# A minibinder against an alphaproteobacterial glutathione peroxidase

The target was a glutathione peroxidase from Alphaproteobacteria, a member of an enzyme family that reduces peroxides.

Target sequence: MAAERVHGLEFPGIDGEALDLDRFEGQPLLLANTASRCGFTQQYAALQDLWQRYRDQGLVVIGMPSGDFNQELADAEAIRSFCEVNFGIDFPMTDKLATRGPDRHPFFAAVEAQLGAAALPRWNFHKYLVDRDGNLVAAWPSQVRPDSAEIRRAIQSVL

Starting binder, 66 residues: SLYDYFVEAVRQQIVDIAKYAEKNGLDKEEALNKYMNKVLEKLYKPKIPPDVFDRILDAYDEVLNQ

Here is the predicted structure of the unmutated complex.
């Protein structure tokens, strides 16, 4: 089957409006599944830094909150407020998504189809790189810092 | 490696937490996730060999999927 293009996907936005990725057509994307009370929340700051550094070159950073690992806040306003107050986050964020099971968001089906099951999130702050054509080209597990040389080089390769 | 004993200790703790939760009618996944959050946070350091996270997550997945 043809792999689904990420820019064709629809997400619920954290503000209650749809976050349709076709408005970012032609732009590379860096997506992460997140959780506000996770021990890795310092990665929010690194994601914000990447967003500020590369947004003028077309990169879009997208946060995908999830409660799947029991480390997320109950509602979208609490999540947005926490991210803004503690980390100054102003990159796009979805509403809470399921990352696994029959109700997982189609993005995670695309991850499995294009990168394999090993690229599915095993914990919070798994990162995904999408090129300008909408193809998933890389994934990094939770322990890889967003500001690592590895991720920065990969971002630069798709700019 | 130096981390083999640590990984085995964490693996045993994951097993013990799951048994305790089941015995006491607690949510096994929630109890494991609480423990995992603390362990993985402590290991979030540049010096830790890359496979240590993977081995701990393997033990977590094995127990969670039982």
């Amino acid at each position: 089957m043809a792999a689904e293009r990420v820019h064709g996907l629809e997400f619920p936005g954290i503000d209650g409006e749809a976050l349709d990725l076709d408005r970012f057509e032609g732009q590379p994307l860096l997506l992460a599944n997140t959780a506000s009370r996770c021990g890795f929340t310092q990665q929010y700051a690194a994601l914000q830094d990447l967003w500020q550094r590369y947004r003028d070159q077309g990169l879009v950073v997208i946060g995908m909150p999830s409660g799947d690992f029991n480390q997320e806040l109950a509602d979208a306003e609490a999540i947005r407020s926490f991210c803004e107050v503690n980390f100054g986050i102003d990159f796009p964020m979805t509403d809470k998504l399921a990352t696994r099971g029959p109700d997982r968001h189609p993005f995670f089906a695309a991850v499995e189809a294009q990168l394999g099951a090993a690229a599915l999130p095993r914990w919070n702050f798994h990162k995904y790189l999408v090129d300008r054509d909408g193809n998933l080209v890389a994934a990094w597990p939770s322990q890889v810092r967003p500001d690592s040389a590895e991720i920065r080089r990969a971002i630069q390769s798709v700019l | 490696s130096l981390y083999d004993y640590f990984v085995e200790a964490v693996r045993q703790q994951i097993v013990d937490i799951a048994k305790y939760a089941e015995k006491n009618g607690l949510d096994k996944e929630e109890a494991l996730n609480k423990y995992m959050n603390k362990v993985l946070e402590k290991l979030y350091k540049p010096k830790i060999p890359p496979d240590v996270f993977d081995r701990i997550l393997d033990a977590y997945d094995e127990v969670l999927n039982q």

The site consisted mostly of target loops, including R37 to F40, D68 to Q71, R100, R122, W123 and S142 to R145, along with helical Q42 and Q43. It offered aromatic surfaces among amides and arginines. The binder faced it with helix 2, helix 3 and the loop between them.

Nothing was measured in the lab: all structures and outcomes were computed. Each variant was compared with its parent, the best design up to that point.

## 1. E29L+M36L

The binder was modified by E29L+M36L, and its predicted affinity fell sharply. In the parent's helix 2, E29 formed a salt bridge with target R100 and M36 rested against target W123. The variant could not be placed reliably. Leucine cannot pair with arginine and is shorter and more branched than methionine, so either substitution could have been responsible.

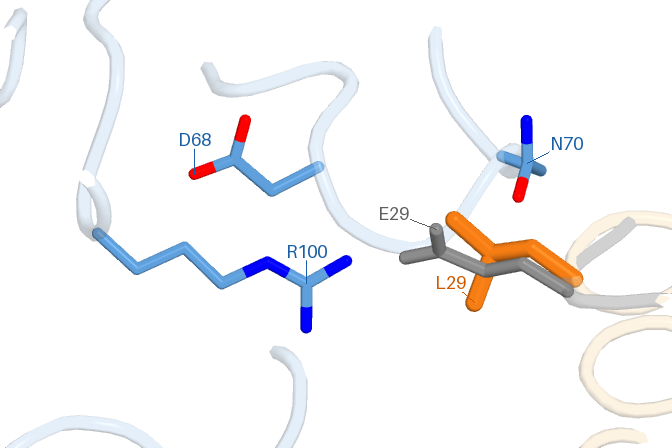
E29L overlaid on the parent's pose near target D68, N70 and R100, with the old side chain gray, the new one orange and target residues blue. The close-ups each come from a single predicted structure, whose polar contacts are dashed; only those that persist from model to model count as bonds in the text.

## 2. E41K

The E41K variant was predicted to bind about as well as the parent. Binder position 41, in helix 2, lay against target G39 as either glutamate or lysine. Reversing the charge made little difference, which suggested that its sign was unimportant here. The substitution was not kept.

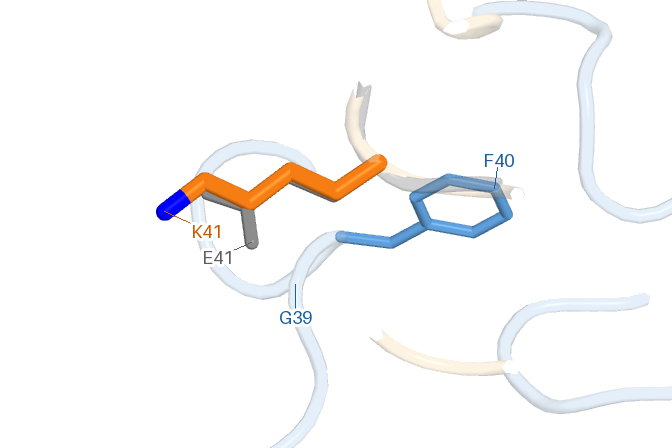
E41K beside target G39 and F40.

## 3. E41D+L57A

With E41D+L57A in place, predicted binding dropped steeply, and no dependable pose emerged. Binder L57, in helix 3, had leaned on target R122 and hydrogen-bonded to it through the backbone. Alanine would remove most of that packing surface, while aspartate would hold a charge closer to the helix beside target G39. Their effects could not be separated.

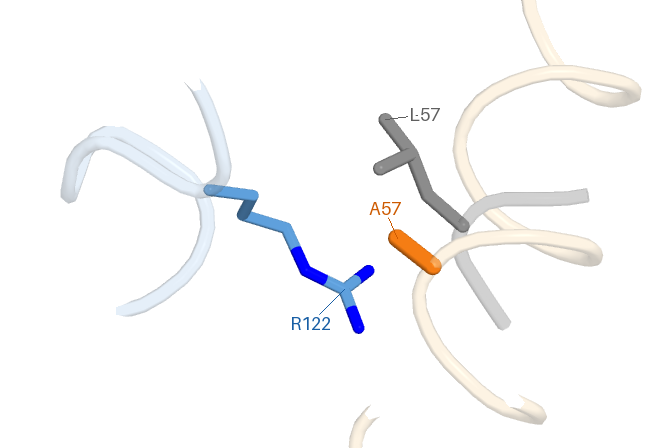
L57A beside target R122.

## 4. L40M

The substitution L40M lowered the binder's predicted affinity. Like leucine, methionine at this helix 2 position touched target F40 and W123, but binder Y44 lost its contact with target Q143. The branched, less flexible leucine may have fitted the aromatic pair better and helped keep the neighboring loop seated.

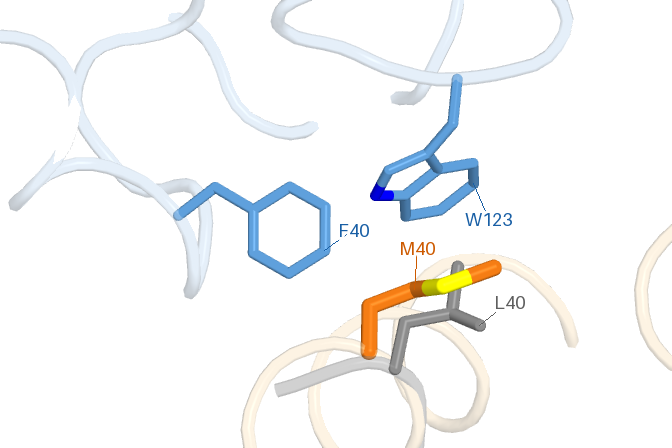
L40M with target F40 and W123.

## 5. N33S+L40W+Y44Q

The N33S+L40W+Y44Q variant was a worse predicted binder than the parent, and its placement was uncertain. Binder N33, in helix 2, had contacted target F69, N70 and W123, with a hydrogen bond to N70. Binder Y44, in the loop, had covered target F40, Q43, Q143 and R145, with a hydrogen bond to Q43. Serine would shorten the reach of the first and glutamine would remove the ring of the second, while tryptophan might crowd the space L40 had filled. Any of these could have contributed.

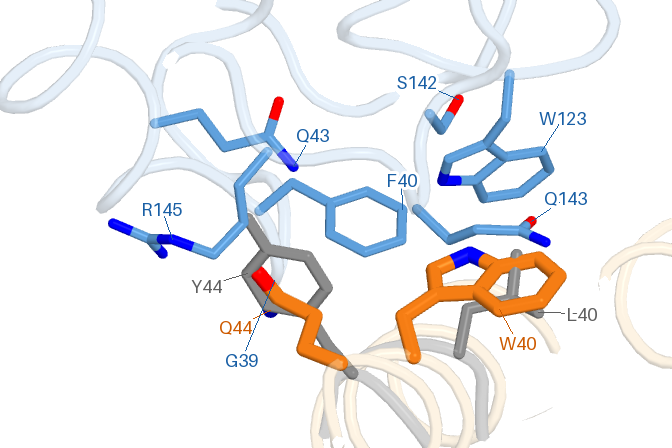
Y44Q and L40W near target F40, Q43, W123, Q143 and R145.

## 6. L40F+F53Q

With L40F+F53Q, modelled binding weakened greatly. Binder L40 and F53, the latter in helix 3, had both pressed against target F40, and F53 also reached target Q143. No trustworthy pose was found for the variant. Enlarging one residue while making the other polar plausibly disrupted this shared hydrophobic patch.

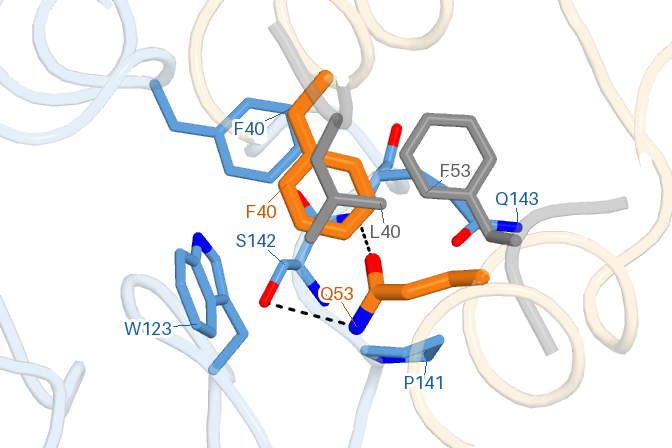
F53Q and L40F near target F40, W123 and Q143.

## 7. E41S

When the binder was modified by E41S, its predicted affinity rose. Serine lay against target G39 just as glutamate had, so the contacts alone did not explain the gain. Glycine leaves the target's backbone exposed, and a small, uncharged residue may have suited that close approach better than glutamate or lysine. This variant became the parent.

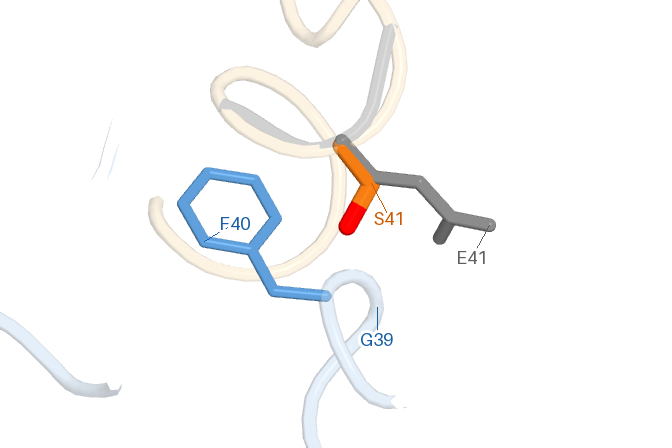
E41S beside target G39 and F40.

## 8. E30Q+N33I+F53Q

The E30Q+N33I+F53Q variant was predicted to be a far worse binder than the parent and could not be positioned with confidence. Binder E30, in helix 2, had touched target N70. Binder N33 had hydrogen-bonded to that same residue and, through its backbone, to target Q71. Isoleucine has no side-chain group for such bonding, and F53Q again removed a ring from beside target F40. No single cause was isolated.

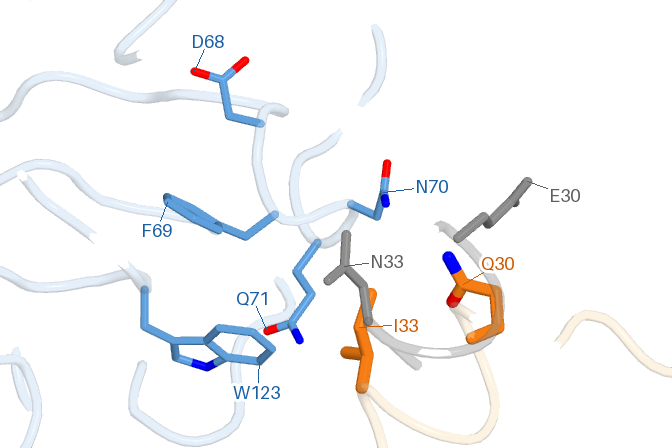
N33I and E30Q near target F69, N70, Q71 and W123.

## 9. D54E

With D54E in place, predicted binding stayed about level. In helix 3, binder D54 had only grazed target R122 and Q143, whereas the longer glutamate formed a salt bridge with R122 and a hydrogen bond with Q143. The cost of ordering a flexible side chain and shedding its water may have offset these bonds. The parent was retained.

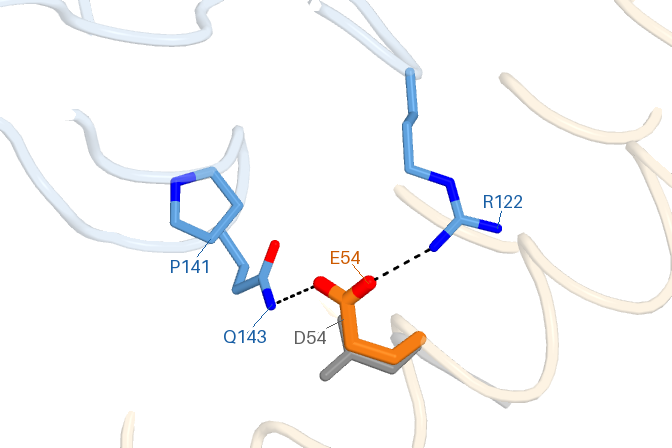
D54E with target R122 and Q143.

## 10. N33Q+L57A

The pair N33Q+L57A greatly reduced predicted affinity and left the pose unresolved. Glutamine kept the amide of binder N33 but extended it by one carbon, possibly spoiling its alignment with target N70. Alanine again stripped away the side chain that had lain along target R122. Both variants containing L57A fared badly, though neither tested it alone.

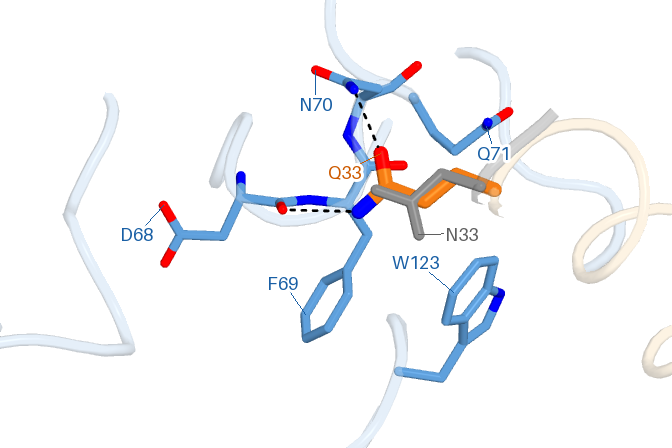
N33Q near target F69, N70, Q71 and W123.

## 11. N33H+M36V+F53K

The N33H+M36V+F53K variant was computed to bind much more weakly than the parent, with no reliable placement. Histidine put a ring where binder N33 had fitted among target F69, N70 and W123. Valine shortened the side chain that had reached W123, and lysine brought a charge where F53 had met target F40. Each was a plausible liability.

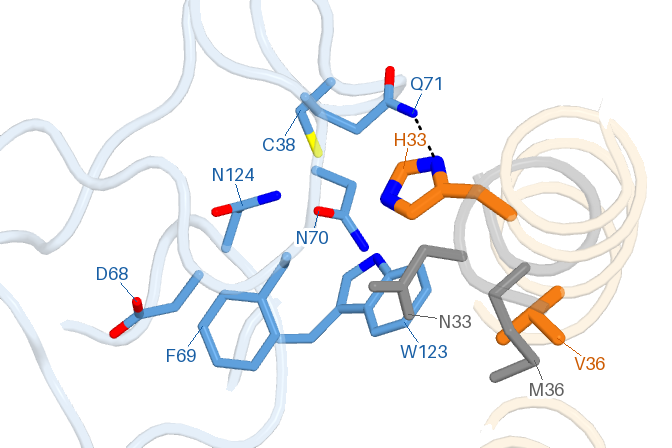
N33H and M36V near target F69, N70, Q71 and W123.

## 12. N33Y

With N33Y in place, predicted binding fell sharply, and the variant had no credible pose. This result could be assigned to binder position 33 alone. Tyrosine was probably too large for the space beside target F69, N70 and W123, and unable to reproduce the hydrogen bond to N70. Together with the serine, isoleucine, glutamine and histidine variants, it suggested a need for both the size and the polarity of asparagine.

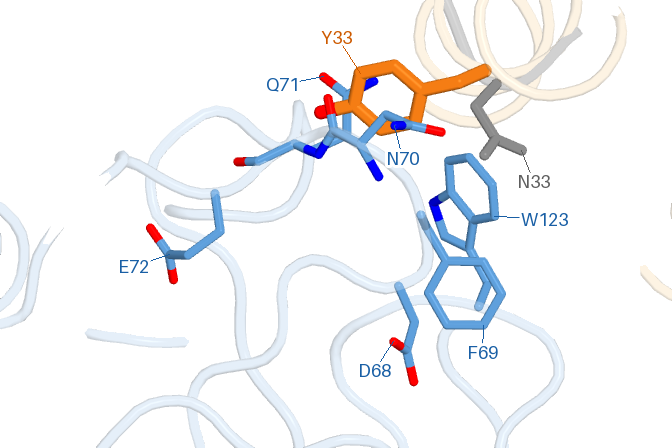
N33Y overlaid on the parent's pose near target F69, N70, Q71 and W123.

## 13. M36F+S41D+D54N

The binder received M36F+S41D+D54N, and its predicted affinity dropped steeply. Phenylalanine replaced the flexible methionine against target W123, aspartate restored a charge beside target G39, and asparagine neutralized a residue at the fringe of target R122 and Q143. The complex was too uncertain to show which mattered.

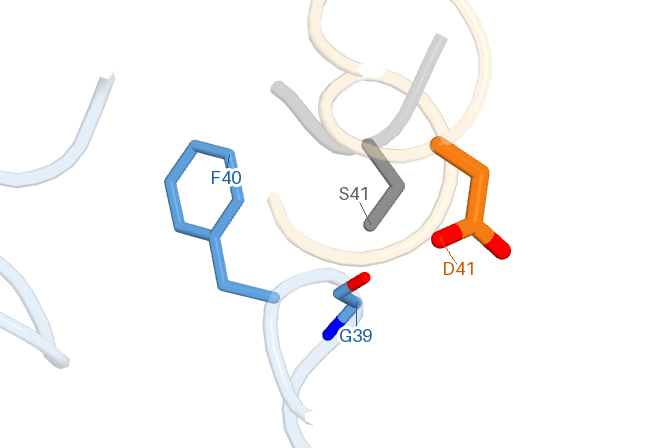
S41D beside target G39 and F40.

## 14. E30K+F53Y+D54E

The E30K+F53Y+D54E variant was a far worse predicted binder than the parent. Binder K30 still touched target N70, while E54 only brushed target R122. Binder Y53 kept the contact with target Q143 but not with target F40, which binder L40 also lost, although Y44 gained target Q42. Since D54E alone had been neutral and position 30 kept its contact, the added hydroxyl at position 53 was the likeliest cause, perhaps by unsettling the packing around F40.

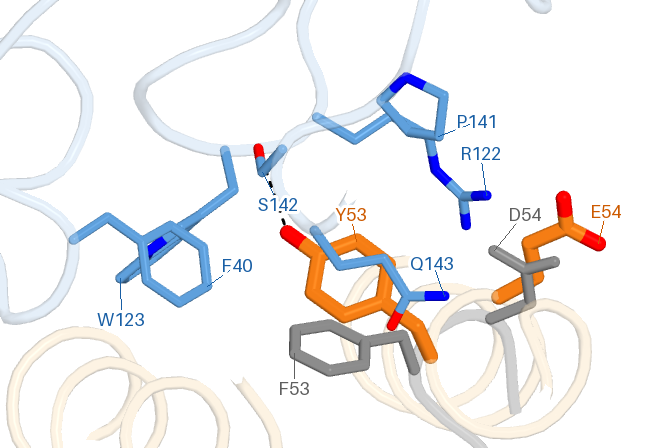
F53Y and D54E near target F40, R122 and Q143.

## 15. E30K+P50S+D61E

With E30K+P50S+D61E, predicted binding rose. In helix 3, binder P50 had scarcely reached target Q143, whereas serine hydrogen-bonded to it through both side chain and backbone. Binder D54 also gained a hydrogen bond to Q143. E61 preserved the salt bridge that D61 had made with target R122, K30 only skimmed target N70, and L57 lost its backbone bond to R122.

Serine supplies a hydroxyl and a backbone NH, both absent from proline, making P50S an attractive but unisolated explanation. All three substitutions were carried forward.

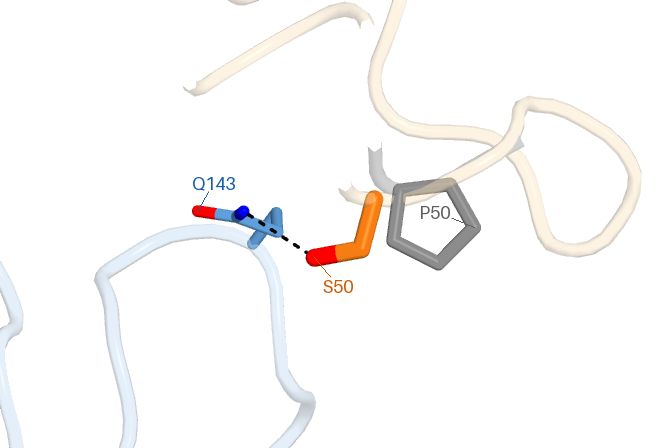
P50S beside target Q143.

## 16. D58S+L64P

Modification by D58S+L64P lowered predicted affinity sharply. At binder position 58, in helix 3, the salt bridge with target R122 gave way to a hydrogen bond. Binder D54 picked up a salt bridge with R122, but both it and S50 lost their hydrogen bonds to target Q143. Position 64 had no stable target contact before or after, yet proline could have distorted the end of the helix. The lost charge, the proline or both may have been responsible.

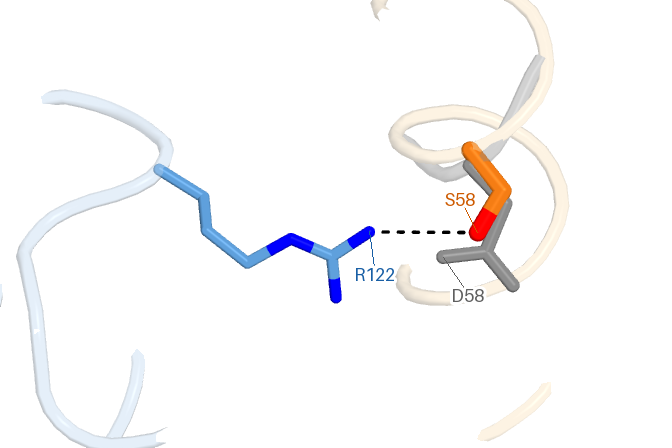
D58S beside target R122.

## 17. K47E+D54E

The K47E+D54E variant was predicted to bind better than the parent, and both substitutions were kept. The contacts did not account for this. Binder position 47, in the loop, made no lasting target contact as either residue. E54 only grazed target R122 and Q143, giving up the hydrogen bond D54 had made to Q143, and S50 lost its backbone bond there. A more negative binder may have suited the arginine-rich site, but K47E was never tested alone.

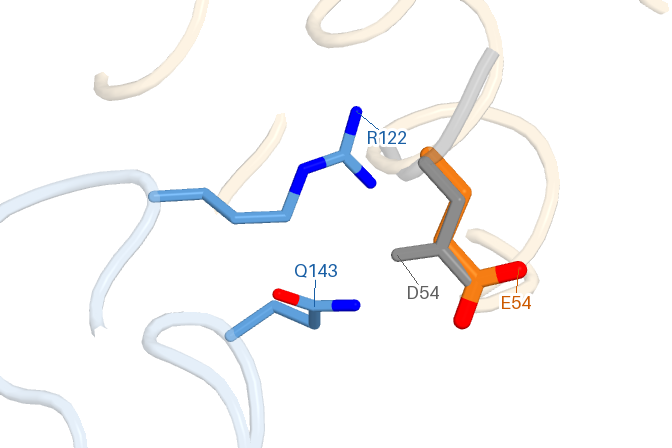
D54E with target R122 and Q143.

## The final design

Variant 17 was the best overall, carrying E30K+E41S+K47E+P50S+D54E+D61E. Its interface was modelled with confidence, and its predicted binding was far better than that of the starting design.

Final sequence: SLYDYFVEAVRQQIVDIAKYAEKNGLDKEKALNKYMNKVLSKLYKPEIPSDVFERILDAYEEVLNQ

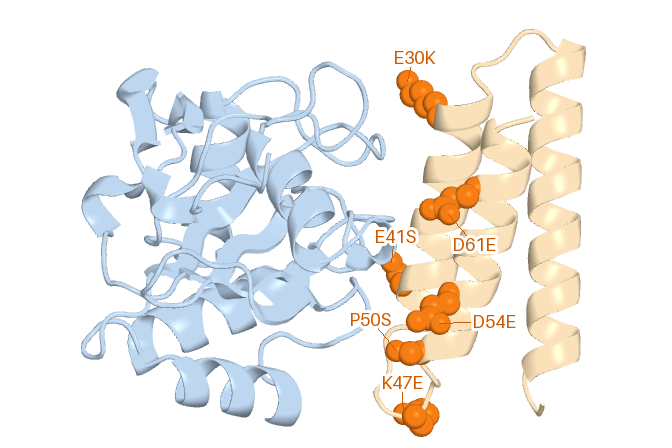
The final complex, with the target pale blue, the binder pale orange and side chains that differ from the start as orange spheres.

## What the target wanted from a binder

In helix 2, the predictions favored a compact amide at binder N33, hydrogen-bonded to target F69, N70 and Q71. Binder N37, which was never varied, bonded to target Q71 and the backbone of R37 and G39. A small, uncharged serine was preferred at binder position 41.

The favored design covered target F40 and W123 with binder M36, L40 and Y44, and kept F53 nearby against target Q143. Leucine outperformed methionine at position 40, while evidence for the other three came only from combined substitutions.

Around this center, the favored arrangement paired binder E29 with target R100, and D58 and E61 with target R122, with L57 lying along that arginine. Binder S50 supplied a hydrogen bond to target Q143. Positions 30 and 54 accepted more than one side chain.

The predictions argued most directly against tyrosine at binder position 33 and methionine at 40. Less conclusively, they disfavored polar replacements for F53, shortening L57, removing the acids at 29 or 58, and placing proline late in helix 3. Extra polar contacts did not by themselves ensure better predicted binding.